# Side-chain choices in a minibinder against a SnoaL-like protein

The binder covers a largely hydrophobic surface of its target, a SnoaL-like domain-containing protein from leotiomyceta. Helices near the target's C-terminus form one part, and strands, loops and another helix form the rest. The 79-residue minibinder meets this surface mainly through its first and third helices.

Target sequence: MASNDVGELKIESTNIKTAPGVSLDSHQQTLVGSVLDLFAGRPSLAKLALWKDDAVFTDPLTIAEGRKQYSAQWYGLQTAFSEIERLGHEVKSNGNPITMDLDTRYVIKGIGKEQKIHSLVEIYHEGGKITKVADKWDGKLPDSTISNAFRHLNSVTVPQMVSVPKNAEEDAKKGNQ

Starting binder sequence: GEKARRQAILKEILSAFEWVLRQVKKFMPGNVKLYNKLFNIYKKFKVSLKRALNDGDEDAKVSFLAAIYDLKKTLVYDE

A model of the two together, with the target as the first chain:
């Protein structure tokens, strides 16, 4: 199950750019490609199976602990945006965490607001599985108390509003896989 | 029952958003423009939330998620 083929998981992000002196083995390419797909709004249960049950996703305004919470965040990302465009990426290191720069353009559904985010993404892994993905931003961030209040709002609301597929059949109905 | 559960969820979510507004006002009191933007998002958020929970309206759920991301953007990248 570990070291699944990129094609078997239907990972679309296969042309992974690395900084000079950085190379990724086959498994690291699978992990990075799957995370790039998630950030592009292309989640699937198979890609999330690369994550440990108790894995964590964070960004400055999100904390999602465990499979229920982080699955809701990734399927929520697919749901909330009318456009998600990867503007660029580059893997900076292949250790633990694997680190990469990622630039993404988002257009929020209905509202139509465009935003561009420069991310430093850290992918922590152990035993062939993701234990944490941290998305760090270089923008101006609010006070930690404000950030924590928003993380709470996000954690209590997003799981209520996002339908996460229960199985591969439901996943396929959403256009995933 | 189900009506009571939906009301409890509604109250919890609204309280969490109001808590965000209170922290912004407390820790960024001079940024009236930011507070006003967040409050306008809050007003739209309340409408979308009630429709999503009370009516099971899938479009309202999408609008609600969009509002969460709009709030996220506003806290970090909007003036």
């Amino acid at each position: 199950m570990a070291s699944n083929d990129v094609g078997e998981l239907k990972i679309e992000s296969t042309n992974i750019k690395t900084a000079p002196g950085v190379s990724l083995d086959s498994h690291q390419q699978t992990l990075v490609g799957s995370v790039l797909d998630l950030f592009a709004g292309r989640p699937s249960l198979a890609k999330l199976a690369l994550w440990k049950d108790d894995a964590v996703f964070t960004d400055p305004l999100t904390i999602a602990e465990g499979r229920k919470q982080y699955s809701a965040q990734w399927y929520g990302l697919q749901t909330a945006f009318s456009e998600i465009e990867r503007l660029g990426h580059e893997v900076k290191s292949n250790g633990n965490p694997i680190t990469m720069d990622l630039d993404t353009r988002y257009v929020i559904k209905g509202i139509g607001k465009e935003q561009k985010i420069h991310s430093l993404v850290e992918i922590y892994h152990e035993g062939g599985k993701i234990t944490k993905v941290a998305d760090k931003w270089d923008g101006k961030l609010p006070d930690s108390t404000i950030s924590n209040a928003f993380r709470h709002l996000n954690s209590v609301t997003v799981p209520q509003m996002v339908s996460v597929p229960k199985n591969a059949e439901e996943d396929a109905k959403k256009g995933n896989q | 029952g189900e009506k009571a559960r939906r009301q409890a969820i509604l109250k919890e979510i609204l309280s969490a958003f109001e808590w965000v507004l209170r922290q912004v006002k407390k820790f960024m009191p001079g940024n009236v423009k930011l507070y006003n933007k967040l409050f306008n998002i809050y007003k739209k958020f309340k409408v979308s939330l009630k429709r999503a929970l009370n009516d099971g309206d899938e479009d309202a759920k999408v609008s609600f998620l969009a509002a969460i991301y709009d709030l996220k953007k506003t806290l970090v990248y909007d003036e």

Every structure here is predicted, and every binding outcome is inferred from those structures rather than measured. Each candidate makes one substitution in the incumbent, the best binder so far.

## 1. K73F

Binder K73, on helix 3, rests against target Q115. The predicted verdict on replacing it with phenylalanine is strongly beneficial, and K73F enters the incumbent.

The ring keeps that contact and adds target F81, Y106, I108, I117 and W137. It probably fills a hydrophobic pocket that suits a charged lysine poorly. Nearby, binder T74 gains a hydrogen bond to target K113.

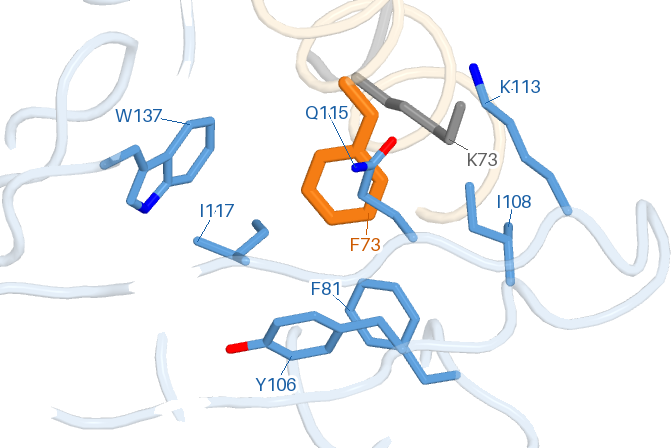
K73F, with the old side chain gray, the new one orange, and target residues including F81, Y106 and W137 blue. Here and below, any dashes link polar atoms that lie close in one sampled model; the description keeps to bonds found in a majority of the models.

## 2. E12Y

Binder E12, on helix 1, touches target V156. Should the binder carry E12Y, its affinity is predicted to fall, so the incumbent stays.

Tyrosine touches the same valine and finds no new partner. The contacts leave the loss largely unexplained, though tyrosine may support the helix less well than glutamate.

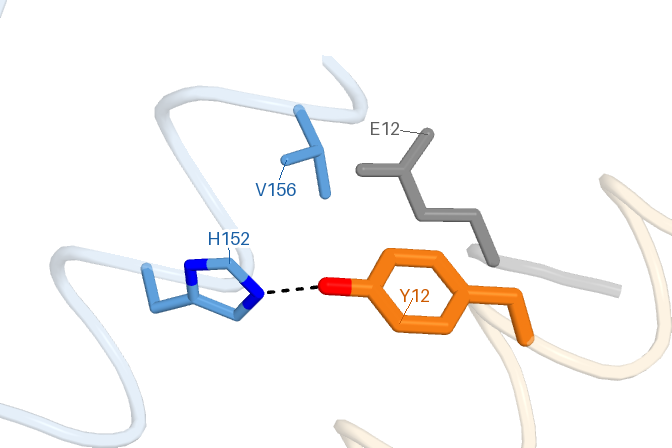
E12Y beside target H152 and V156.

## 3. Y69L

Binder Y69, on helix 3, lies against target A80 and F81 and hydrogen-bonds to Q73. Carrying Y69L, the binder forms a modelled interaction that roughly matches the incumbent's, and tyrosine is retained.

Leucine loses the hydrogen bond but keeps target A80 and F81 and adds I108. Hydrophobic packing therefore seems sufficient here.

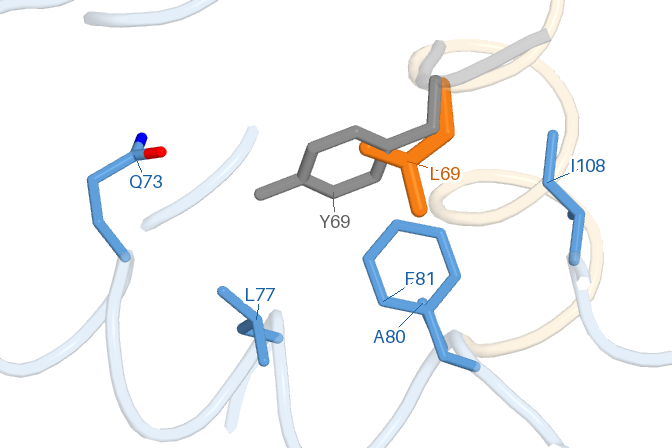
Y69L among target Q73, A80, F81 and I108.

## 4. E12P

Proline replaces binder E12, the helix 1 neighbour of target V156. In the prediction, E12P appears to impair binding severely, and it is discarded.

Proline makes no lasting target contact, and binder V20 and F27 lose contacts farther along the helix. Lacking a backbone amide hydrogen, proline probably disturbs helix 1.

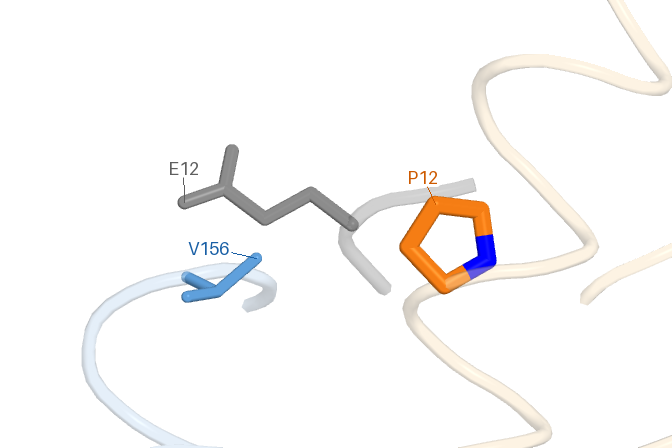
E12P near target V156.

## 5. I13Y

Binder I13, on helix 1, sits against target V156 and T157. Benchmarked against the incumbent, I13Y ranks lower for predicted binding and is dropped.

Tyrosine instead reaches target F150 and L153 and hydrogen-bonds to N154, while binder A16 and F17 lose target L153. The larger ring seems to shift how the helix sits, at a cost the new bond does not repay.

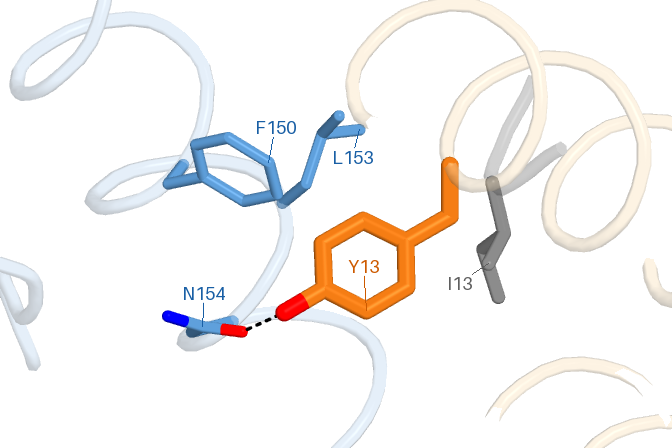
I13Y with target F150, L153 and N154, the old binder overlaid on the new pose.

## 6. I68H

Binder I68, on helix 3, contacts target L153. Once I68H is made, binding is expected to decrease sharply, so isoleucine stays.

Histidine meets target F150 and V158 and hydrogen-bonds to N154, while binder Y69 and K72 lose hydrogen bonds. A polar ring is probably costly to bury in such greasy surroundings.

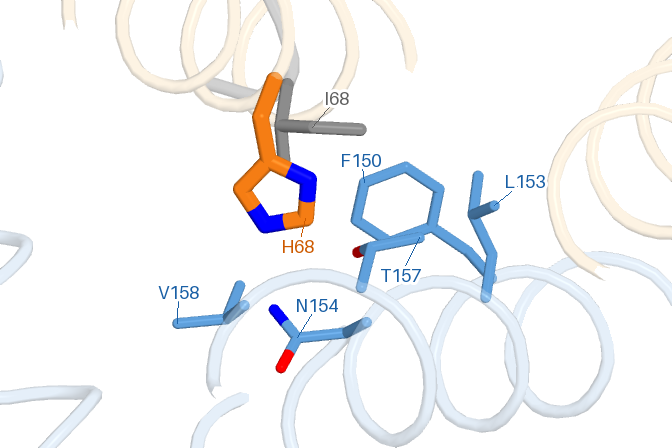
I68H amid target F150, L153, N154 and V158.

## 7. V76F

Binder V76, late in helix 3, nestles against target L61, W137, G139 and L141, with a backbone hydrogen bond to K140. The computed verdict on V76F is detrimental, and the incumbent stands.

Phenylalanine adds target P60, D138 and P142 but gives up L61 and the backbone bond. Its bulk likely prevents the close approach that valine allows.

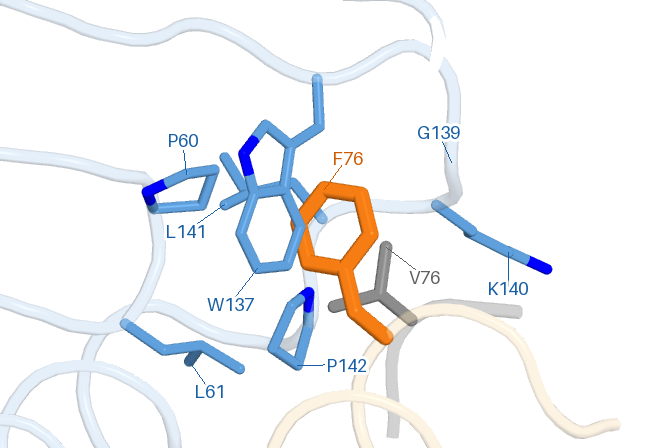
V76F with target L61, W137, K140 and P142.

## 8. D78Q

Binder D78, in the tail after helix 3, forms a salt bridge with target K113. Should the binder carry D78Q, its predicted affinity holds about steady, and the substitution is not kept.

Glutamine has no persistent partner. The bridge seems to add little, perhaps because binder D70 can also pair with that lysine.

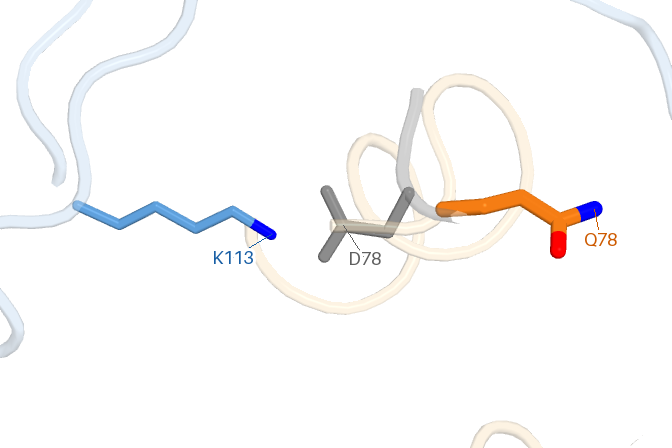
D78Q near target K113.

## 9. F64Y

Binder F64, on helix 3, leans on target T157 and M161. Carrying F64Y, the binder is predicted to bind about as well as the incumbent, which remains.

Tyrosine preserves both contacts and hydrogen-bonds to target T157. That bond may only repay the cost of taking the hydroxyl out of water.

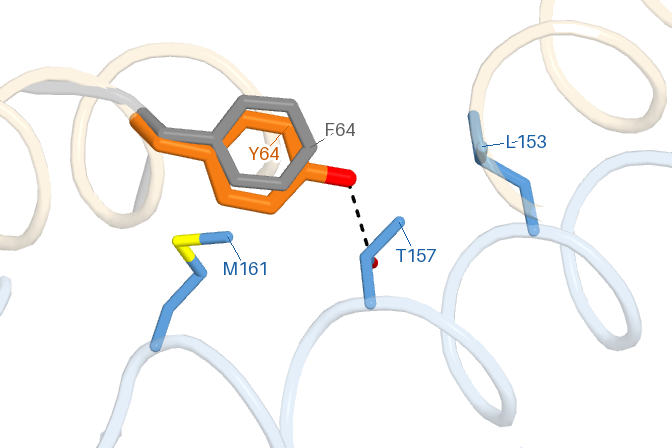
F64Y beside target L153, T157 and M161.

## 10. V24L

Binder V24, on helix 1, only grazes target I146. V24L appears to have little effect on modelled binding and is set aside.

Leucine meets target I146 more fully, but binder Q23 loses its contact there, so the changes may cancel.

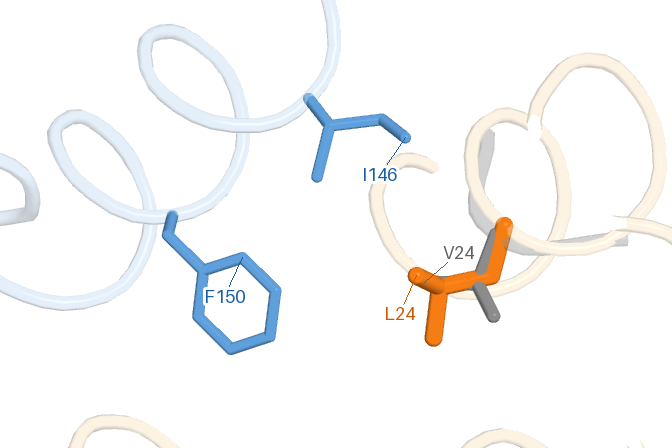
V24L next to target I146 and F150.

## 11. K72Q

Binder K72, on helix 3, runs along target L61 and W137 and hydrogen-bonds to T62 and N154. Benchmarked against the incumbent, K72Q ranks about equally for predicted binding, and lysine stays.

Glutamine retains only target L61. Lysine's polar bonds may barely offset the cost of burying its charge.

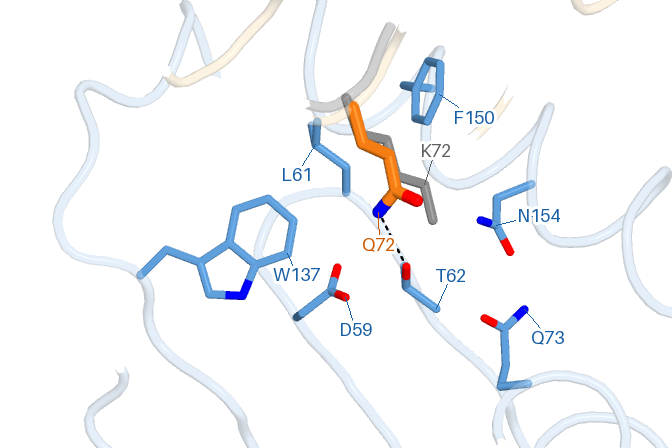
K72Q among target L61, T62, W137 and N154.

## 12. Y69Q

Glutamine replaces binder Y69, which touches target A80 and F81 and hydrogen-bonds to Q73. With Y69Q in place, binding is expected to drop far below the incumbent's, and the candidate is rejected.

Glutamine contacts target F81 and I108 but not A80. Leucine also lacks the hydrogen bond and is tolerated, so the likely problem is a polar amide on a hydrophobic patch.

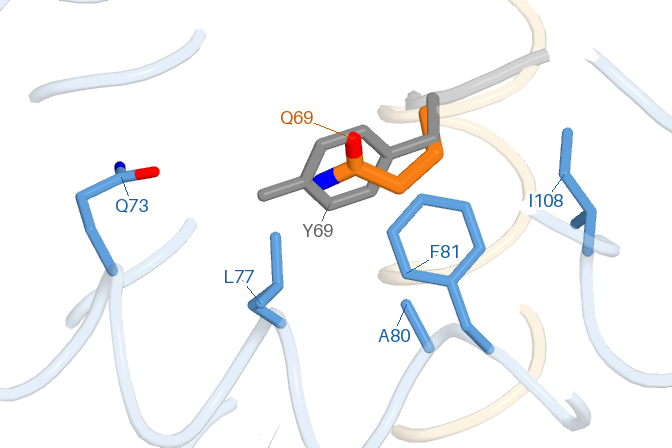
Y69Q with target Q73, A80, F81 and I108.

## 13. V20W

Binder V20, on helix 1, meets target A149, F150 and L153. The predicted verdict on V20W is inconsequential, leaving the incumbent unchanged.

Tryptophan keeps these partners and hydrogen-bonds to the backbone of target I146. Binder I9, E12 and A16 lose contacts, however, suggesting a trade between the two ends of the helix.

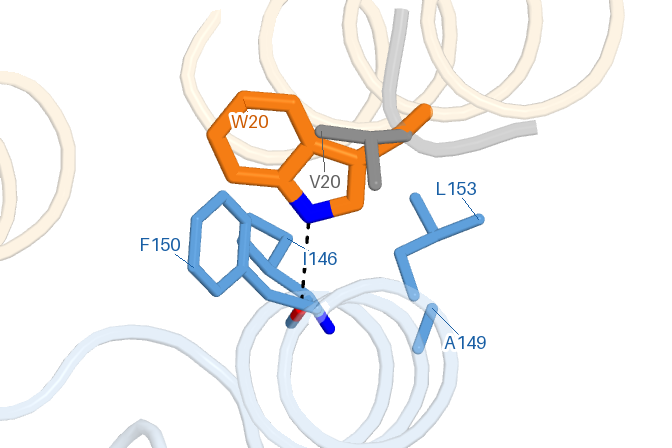
V20W alongside target I146, A149, F150 and L153.

## 14. L53N

Binder L53, on helix 2, touches target M161. Should the binder carry L53N, its computed affinity stays roughly level, and leucine is retained.

Asparagine makes no stable contact, and binder A52 also leaves target M161. Helix 3 still covers that methionine, which may explain the tolerance.

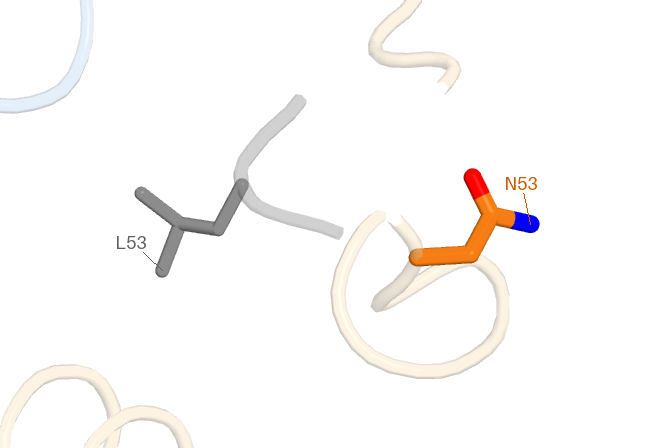
L53N, the old binder overlaid on the new pose, with no target residue near enough to draw.

## 15. E79Q

Binder E79, the C-terminal residue, has no consistent target partner. Carrying E79Q, the binder forms a predicted interaction stronger than the incumbent's, and the substitution is carried forward with K73F.

Glutamine hydrogen-bonds to the backbone of target K140. Its neutral amide can donate a hydrogen bond, unlike glutamate, and plausibly helps secure the tail.

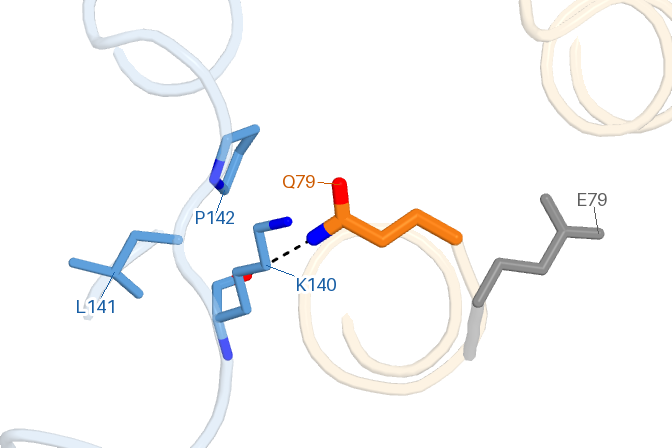
E79Q beside target K140, L141 and P142.

## 16. F64V

Valine replaces binder F64, whose ring lies against target T157 and M161. Once F64V is included, binding is expected to increase, and this candidate becomes the incumbent.

Valine keeps only target M161, while binder F45 now reaches target T157 and binder V62 meets target T79 and K109. Since tyrosine changes little here, removing the ring may be what lets the neighbours settle against the target.

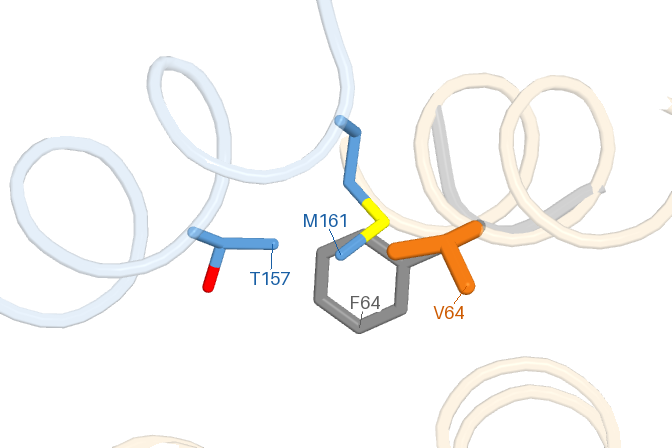
F64V with target T157 and M161.

## What this target wants from a binder

The best design combines K73F, E79Q and F64V. It ranks far above the start for predicted binding, and its interface is modelled with confidence.

Final binder sequence: GEKARRQAILKEILSAFEWVLRQVKKFMPGNVKLYNKLFNIYKKFKVSLKRALNDGDEDAKVSVLAAIYDLKFTLVYDQ

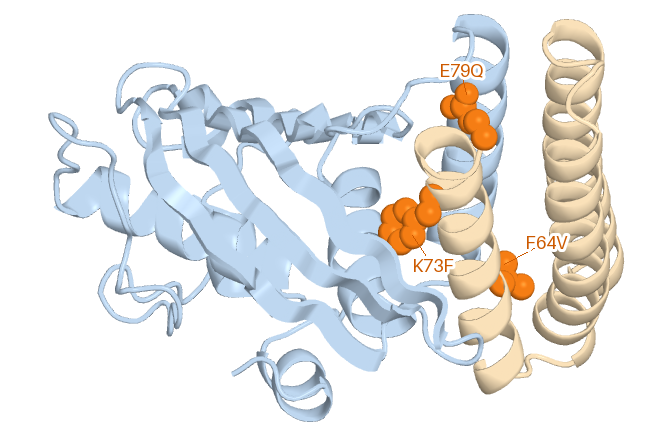
The final complex, with the target pale blue, the binder pale orange and side chains that differ from the start as orange spheres.

The predictions favor a hydrophobic face on binder helix 3: phenylalanine at 73 for the pocket around target F81, Y106 and W137, isoleucine at 68, tyrosine or leucine at 69, and compact valines at 64 and 76. On helix 1 they favor helix-friendly glutamate at 12 and isoleucine at 13, and in the tail, glutamine at 79. Binder positions 20, 24, 53, 72 and 78 each tolerate the one alternative tried.

They disfavor proline within helix 1, tyrosine at 12, bulky rings at 13 and 76, and polar replacements for the hydrophobic packing at 68 and 69, even when such changes bring new contacts.